The target was shikimate kinase from Pseudomonadota.

Target sequence: MQHYAIFLSGPIGAGKTTLGKGLAAELGGGFIDGDDHSDPDLPWYGSILQTSRSVVRTGLEILAVQPVVVIAYPLGCSTWIFYKRHFADAGVRPFFVSLRASYTGITSAARGRAFDKEERERIRVMLHEGYAERPFSDLIIDTDLLPFEAALQRLARDVRQLIAA

Starting minibinder sequence: GYSDSKEFIKFLKEQIKKLFPDIEDDEAEKIAKKKVELSNYSNWGKYSKKEKEKLKKLFSENPDVIELFKEFVEEMLK

Predicted starting complex, target first:
Amino acid sequence: MQHYAIFLSGPIGAGKTTLGKGLAAELGGGFIDGDDHSDPDLPWYGSILQTSRSVVRTGLEILAVQPVVVIAYPLGCSTWIFYKRHFADAGVRPFFVSLRASYTGITSAARGRAFDKEERERIRVMLHEGYAERPFSDLIIDTDLLPFEAALQRLARDVRQLIAA
Amino acid sequence: GYSDSKEFIKFLKEQIKKLFPDIEDDEAEKIAKKKVELSNYSNWGKYSKKEKEKLKKLFSENPDVIELFKEFVEEMLK
């Protein structure tokens, strides 16, 4: 049986965790929040290799008993390659999804999440650096224009099409 | 655009040659350009001098960043 790792990347507030949990349920798979594997007391570069290895290890443990794992974690170019290589080496097909959202969409009161000044600045930086539309994405899902359930159904449909291709 | 990233492409090329001493010069340059393209570093010129030096230091001195970059280069060489 073929196993899949589906990465949801995007800026802070794009819906990675909530859509990721929903997608995992839709596909009958497990879920990893990559932030649970990082050291909260260090900058990203202080533990990124250990975090990346931990995500792969946990992903493979989930895939021992479930067909799919959904991983919510923002990706750079080098972590994309790390995950692509290490899942493929284990016979798992990885797919990379970017959640596209605007600053206005992310910070909208309708989303129900408040951000402090530092978080808002980080959102702006991540959008400027292209986290919402990485060139290595297999899919880009727009989240600004859709309520949560509609965004989830679009995401699940498109991911199922990637898997069936 | 182009001139904004030229300095960083040269820097990454130098790091690639340190990591892979036998690499062809044109291959190292091609991979450095690919890293800039895939990382969306088109705004390099808008980084402050301090931010630029911090990023260069990560790629030259930080073990985790260096290892991840090494894996990127290995994949590009396949």

All structures and binding outcomes here are computed predictions, with no affinity measurements behind them.

The first round swapped binder Leu38 to Trp, Asn43 to Leu and Glu75 to Tyr. Leu38, in helix 2, had rested on target Cys77 and Trp80, and loop residue Asn43 had grazed target His128. Glu75, in helix 4, had met target Ile81 and formed salt bridges with Lys84 and Arg85. Versus the starting design, the variant was probably the weaker binder. Trp38 added contact with target Pro135 and Leu43 settled against His128, but neutral Tyr75 lost the salt bridges, which may have outweighed the extra packing.

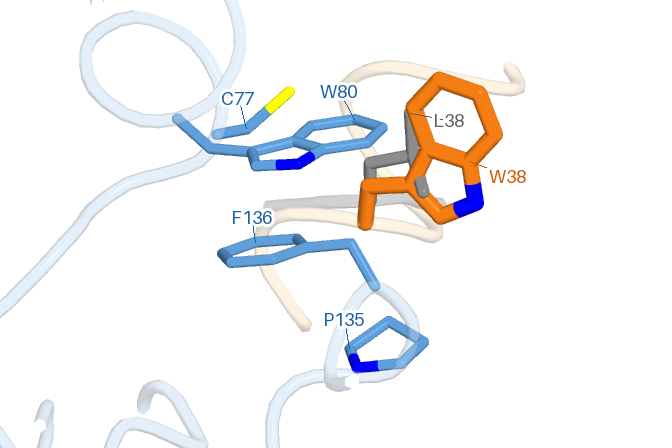
Leu38 to Trp beside target Cys77, Trp80, Pro135 and Phe136, with the old side chain gray, the new one orange and target residues blue. These views use one predicted model apiece and draw its polar contacts as dashes; the discussion ignores those that don't recur across predictions.

The second round changed binder Leu58 to Val, Glu67 to Asp and Leu68 to Phe. Leu58, in helix 3, had touched target Tyr45. In helix 4, Glu67 had touched target Leu49, and Leu68 had sat among target Ile48, Leu49 and Phe82. Predicted affinity fell sharply. Val58 kept its contact, Asp67 hardly reached Leu49, and Phe68 extended to target Ser52, Ser78 and Thr79. Binder Asp64 lost its hold on Ile48, suggesting that the larger ring displaced its neighbors.

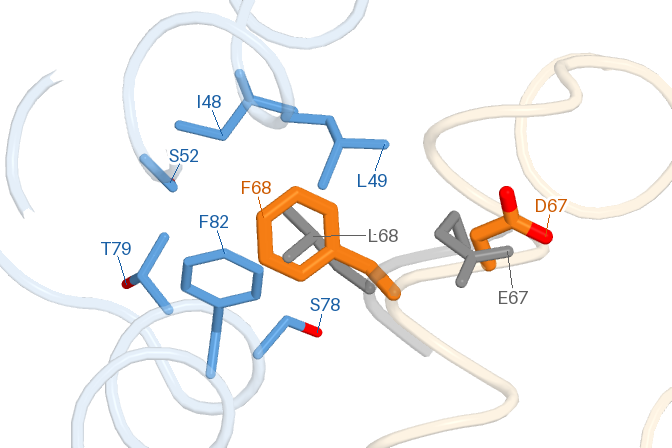
Leu68 to Phe and Glu67 to Asp, with target Ile48, Leu49, Ser52, Ser78, Thr79 and Phe82.

Next came binder Leu58 to Ile, Asp64 to Asn and Val65 to Phe. Leu58 had leaned on target Tyr45. In helix 4, Asp64 had hydrogen-bonded to the backbone of target Ile48 and Leu49, and Val65 had touched target Trp44. The variant's computed affinity trailed that of the current lead, still the starting design. Ile58 and Phe65 kept the same partners, but Asn64 bonded to the backbone of target Gly46 instead, possibly a poorer anchor.

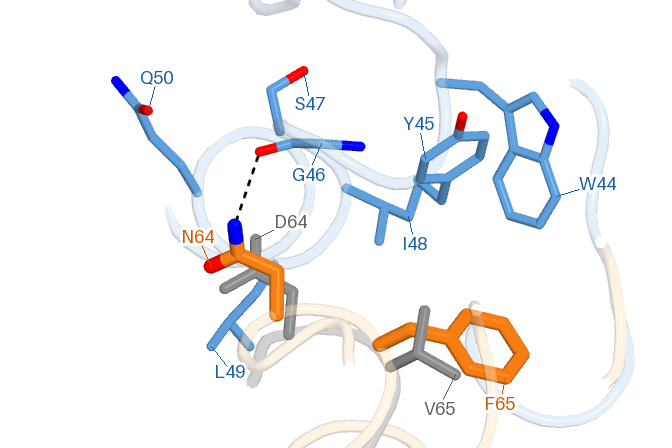
Asp64 to Asn and Val65 to Phe, with target Trp44 through Gln50.

Round four swapped binder Asn62 to Tyr, Leu68 to Tyr and Glu75 to Leu. Loop residue Asn62 had hydrogen-bonded to the backbone of target Tyr45, Leu68 had filled the patch at target Ile48, Leu49 and Phe82, and Glu75 had paired with target Lys84 and Arg85. The swaps greatly reduced predicted binding. The variant could not be placed reliably on the target, so its contacts were unknown. A ring at position 68 may again have been too bulky, although the other swaps also removed polar anchors.

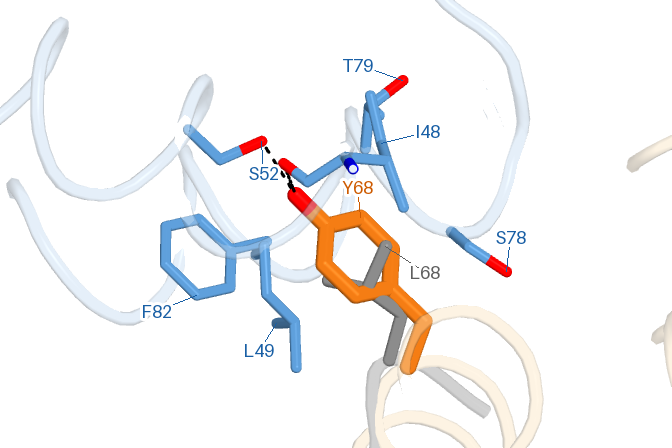
Leu68 to Tyr, with target Ile48, Leu49, Ser52, Ser78, Thr79 and Phe82.

The fifth round changed binder Lys35 to Leu, Glu67 to Tyr and Glu75 to Ala. Lys35, in helix 2, had touched target Cys77 and hydrogen-bonded to Ser78, Glu67 had met target Leu49, and Glu75 had paired with target Lys84 and Arg85. Versus the current lead, this was probably a much weaker binder. No dependable binding geometry emerged. Alanine cannot form salt bridges, a plausible cost that could not be separated from the other swaps.

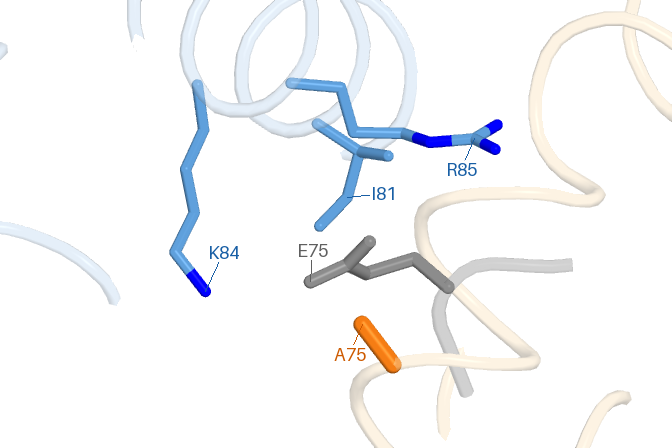
Glu75 to Ala, laid onto the earlier design's pose, with target Ile81, Lys84 and Arg85.

Round six altered binder helix 4, changing Phe69 to Ile, Glu71 to Thr and Phe72 to Met. Phe69 had brushed target Ser78, and Phe72 had covered target Cys77 and Ile81. Glu71 had touched target Phe82, paired with Arg85 and hydrogen-bonded to His86. Modelled affinity dropped steeply, and the variant's placement was uncertain. Losing both aromatic rings and an acid together may have left the helix poorly matched to this hydrophobic, positively edged surface.

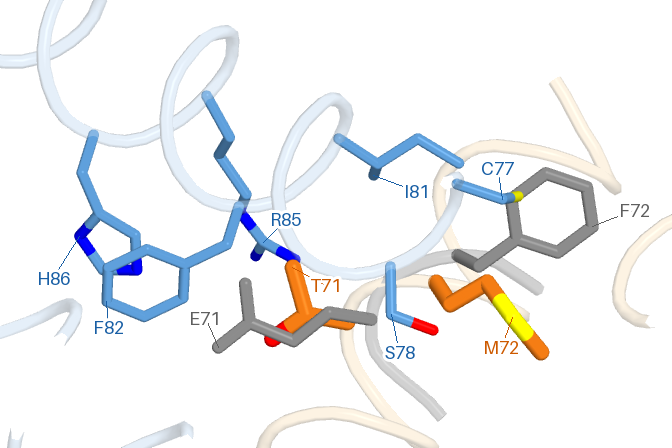
Glu71 to Thr and Phe72 to Met, with target Cys77, Ser78, Ile81, Phe82, Arg85 and His86.

The seventh round swapped binder Tyr2 to Ser, Glu24 to Asp and Ser39 to Thr. Tyr2, in helix 1, and Glu24, in a loop, had made no lasting target contact, while Ser39, in helix 2, had skimmed target Cys77, Glu129 and Arg134. Expected affinity fell short of the current lead's. Thr39 rested on Cys77, binder Lys46 gained contact with target His128, and the other swapped residues remained unengaged. These contacts did not explain the decline.

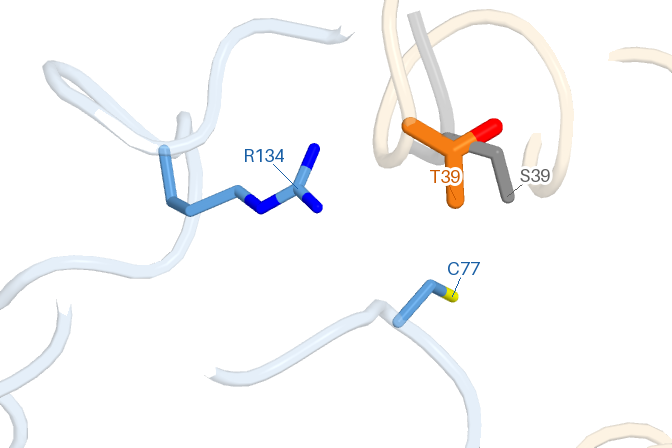
Ser39 to Thr, with target Cys77 and Arg134.

Round eight changed binder Lys35 to His, Tyr47 to Leu and Asp64 to Gln. Lys35 had engaged target Cys77 and Ser78, loop residue Tyr47 had grazed target Glu129, and Asp64 had bonded to the backbone of target Ile48 and Leu49. The swaps boosted predicted binding, and the variant became the current lead. His35 kept only the Cys77 contact, Leu47 lay against target Val125 and His128, and Gln64 extended its backbone bonding to target Gly46. Binder Ser39 and Asn40 also formed hydrogen bonds with target Arg134 and Glu133, respectively. The broader interface probably helped, though no single swap could be credited.

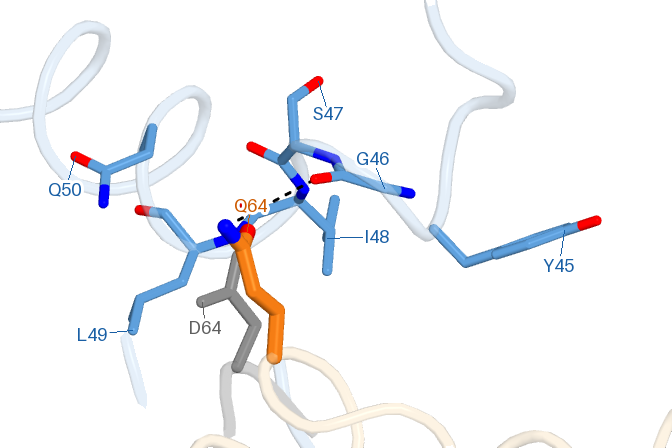
Asp64 to Gln, with target Tyr45 through Gln50.

The ninth round swapped binder Glu37 to Met, Lys46 to Leu and Glu75 to Leu. Glu37, in helix 2, had brushed target Pro135, loop residue Lys46 had touched target His128, and Glu75 had met target Ile81 and paired with Arg85. Against the new lead, the variant was probably the weaker binder. Met37 and Leu46 preserved the old contacts, but Leu75 retained only Ile81. Binder Glu71 and Glu74 also lost bonds to Arg85, again pointing to the value of acids around that arginine.

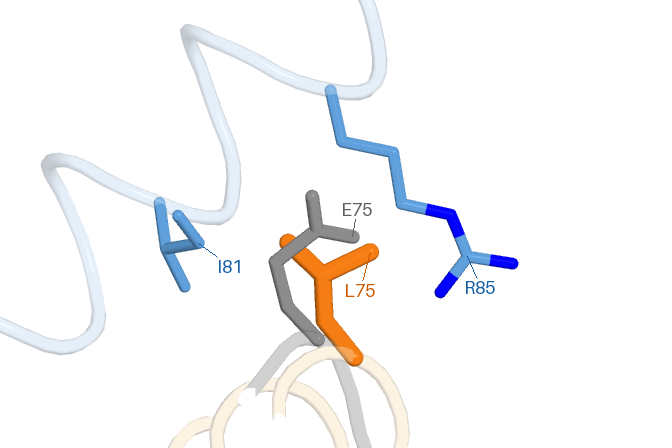
Glu75 to Leu, with target Ile81 and Arg85.

Round ten changed binder His35 to Ser, Ser39 to Met and Leu58 to Trp. His35 had touched target Cys77, Ser39 had bonded through its backbone to target Arg134, and Leu58 had nestled against target Trp44 and Tyr45. Predicted affinity was greatly reduced, and no trustworthy complex was obtained. Tryptophan may have crowded the target's aromatic residues, but the shorter Ser35 or the nonpolar Met39 could also have been responsible.

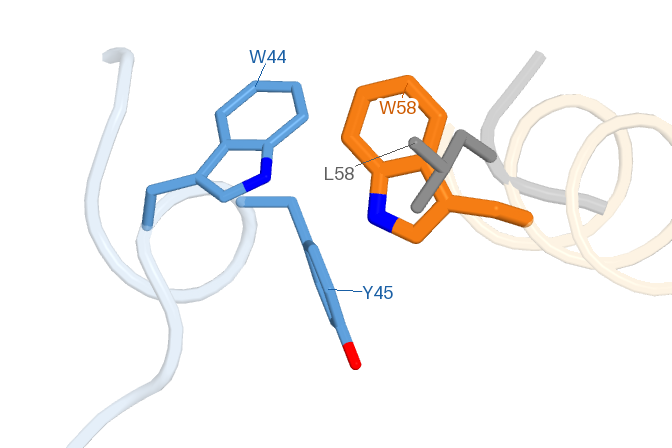
Leu58 to Trp, laid onto the earlier design's pose, with target Trp44 and Tyr45.

The eleventh round swapped binder Glu37 to Asn, Leu47 to Gln and Val65 to Thr. Glu37 had skimmed target Pro135, Leu47 had lain on target Val125 and His128, and Val65 had lightly met target Tyr45 and Ile48. Computed affinity roughly equaled that of the current lead, which was retained. Asn37 stayed peripheral, Gln47 kept His128 but lost Val125, and Thr65 fitted against target Trp44 and Tyr45. Small gains and losses may have canceled.

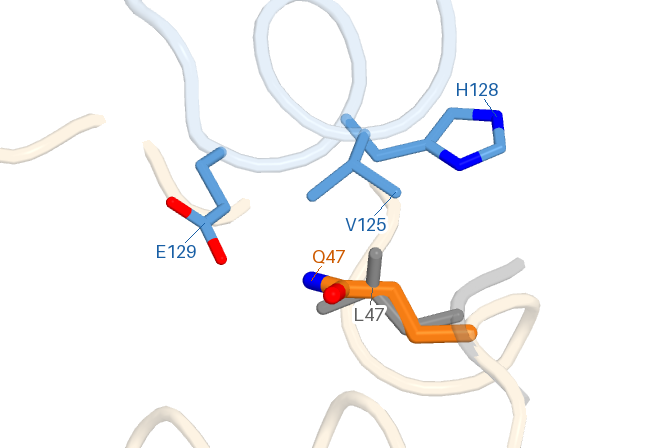
Leu47 to Gln, with target Val125, His128 and Glu129.

Round twelve changed binder His35 to Gln, Ser39 to Asp and Gln64 back to Asp. His35 had met target Cys77, Ser39 had bonded to target Arg134, and Gln64 had bonded to the backbone of target Gly46, Ile48 and Leu49. The swaps left predicted binding about as it was, and none was kept. Gln35 held Cys77, while Asp39 added a hydrogen bond to that residue's backbone and a salt bridge with Arg134. Asp64 gave up Gly46 but kept Ile48 and Leu49, suggesting that either Asp or Gln could serve there.

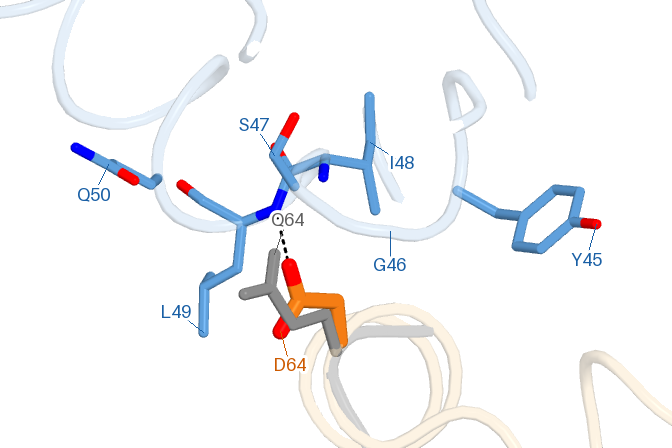
Gln64 to Asp, with target Tyr45 through Gln50.

The thirteenth round swapped binder Trp44 to Ser, Leu55 to Tyr and Val65 to Asp. Each had only grazed the target: loop residue Trp44 at His128, Leu55 of helix 3 at Glu129, and Val65 at Tyr45 and Ile48. Versus the current lead, the variant was probably far weaker. Ser44 and Asp65 remained marginal, and Tyr55 made no steady contact. Binder Asn43 and Lys46 left target His128, Leu47 left target Val125, and Glu51 approached the like-charged target Glu129. The replaced hydrophobic residues may have supported the binder's own shape.

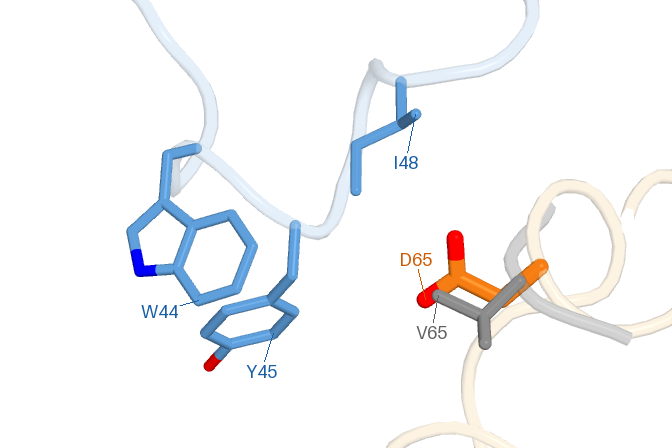
Val65 to Asp, with target Trp44, Tyr45 and Ile48.

Round fourteen changed binder Leu38 to Gly, Leu55 to His and Phe72 to Gly. Leu38 had rested on target Trp80 and Phe136, Leu55 had brushed target Glu129, and Phe72 had covered target Cys77, Ser78 and Ile81. Modelled affinity fell heavily. His55 hydrogen-bonded to Glu129, but both glycines were almost out of contact. Removing these side chains likely opened gaps over hydrophobic surface, and glycine also tends to destabilize helices.

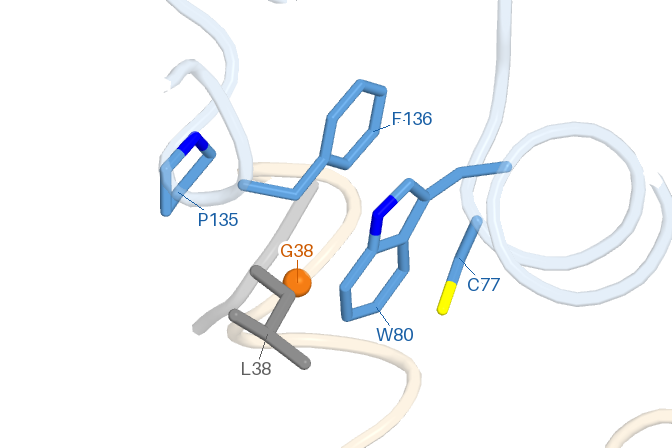
Leu38 to Gly, with target Cys77, Trp80, Pro135 and Phe136.

The fifteenth round swapped binder Glu51 to Asp, Glu71 to Asp and Phe72 to Trp. Glu51, in helix 3, had touched target Val125 near the like-charged Glu121. Glu71 had engaged target Phe82, Arg85 and His86, and Phe72 had covered target Cys77, Ser78 and Ile81. Expected affinity approximately matched that of the current lead, which stayed in place. Asp51 and Trp72 kept the same partners, whereas Asp71 scarcely reached Arg85. The larger ring, or a new salt bridge from binder Glu67 to target Arg53, may have compensated.

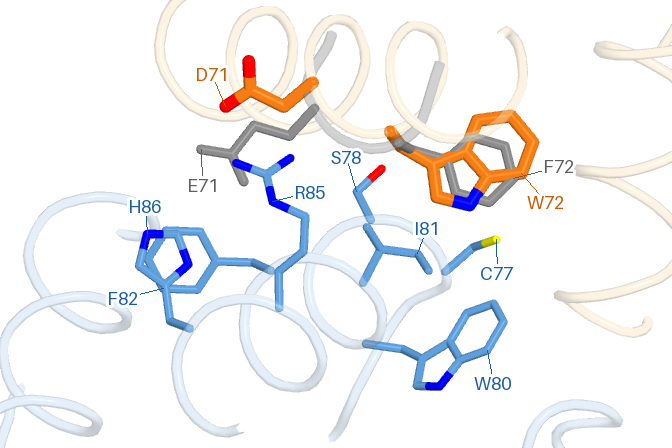
Phe72 to Trp and Glu71 to Asp, with target Cys77, Ser78, Trp80, Ile81, Phe82, Arg85 and His86.

Round sixteen changed binder Glu51 to Asn, Gln64 to Phe and Phe69 to Gln. Glu51 had sat by target Glu121 and Val125, Gln64 had bonded to the backbone of target Gly46, Ile48 and Leu49, and Phe69 had skimmed target Ser78. The swaps reduced predicted binding. Asn51 and Gln69 gained hydrogen bonds to Glu121 and Ser78, respectively, but Phe64 merely lay against Gly46 and Leu49. Its ring could not replace the lost backbone bonds, which probably mattered more.

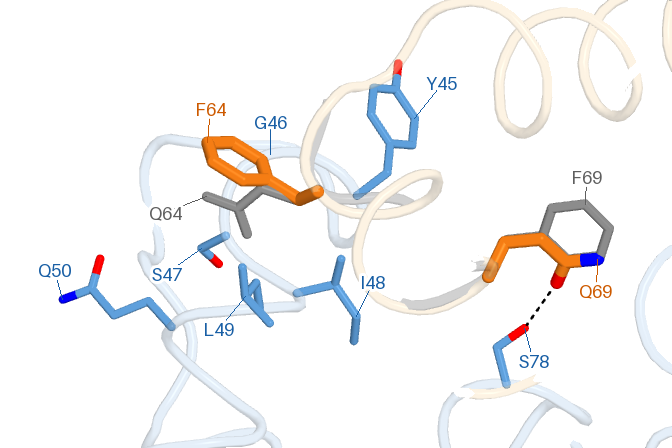
Gln64 to Phe and Phe69 to Gln, with target Tyr45 through Gln50 and Ser78.

The seventeenth round swapped binder Ser39 to Asn, Asn43 to Asp and Lys54 to Glu. Ser39 had bonded through its backbone to target Arg134, Asn43 had touched target His128, and Lys54, in helix 3, had grazed target Tyr45. Versus the current lead, the variant was probably the stronger binder, and it took over. Asn39 kept the Arg134 bond and added one to the backbone of target Cys77, Asp43 formed a backbone-to-backbone hydrogen bond with His128, and Glu54 made no lasting contact. The added bonds plausibly secured helix 2 and its following loop, although no swap was tested alone.

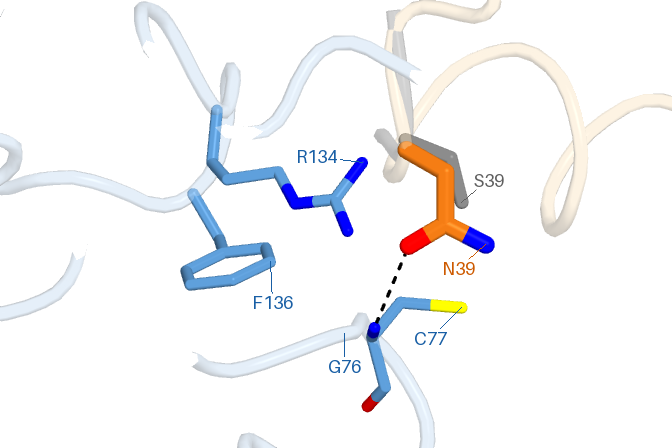
Ser39 to Asn, with target Gly76, Cys77, Arg134 and Phe136.

This variant was the best overall, with a confidently modelled interface and far stronger predicted binding than the starting design. It carried His35, Leu47 and Gln64 from round eight, together with Asn39, Asp43 and Glu54.

Final sequence: GYSDSKEFIKFLKEQIKKLFPDIEDDEAEKIAKKHVELNNYSDWGKLSKKEKEELKKLFSENPQVIELFKEFVEEMLK

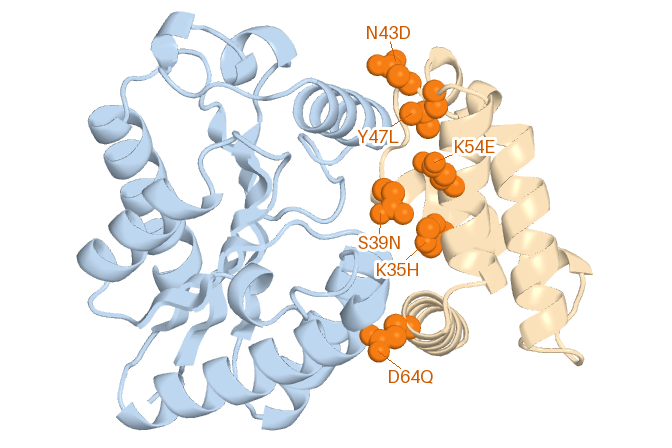
The whole final complex, with the target pale blue, the binder pale orange and side chains that differ from the start as orange spheres.

Because swaps always came in groups, preferences at single positions remain inferences. The predictions favored hydrophobic support from binder Leu38 on target Cys77 and Trp80, Leu58 on target Trp44 and Tyr45, Leu68 among target Ile48, Leu49 and Phe82, and an aromatic residue at 72 over target Cys77 and Ile81. Around these, they favored Gln or Asp at binder position 64 to bond with the backbone of target Ile48 and Leu49, Asn or Asp at 39 to link target Cys77 and Arg134, and acids at 71 and 75 facing target Arg85. Binder Asn62 at target Tyr45, and the loop bearing Asp43 and Leu47 at target His128 and Val125, completed the favored surface. The predictions argued against rings at binder positions 64 and 68, glycine at 38 and 72, removing the charge at 75, and stripping hydrophobic residues that may brace the binder itself.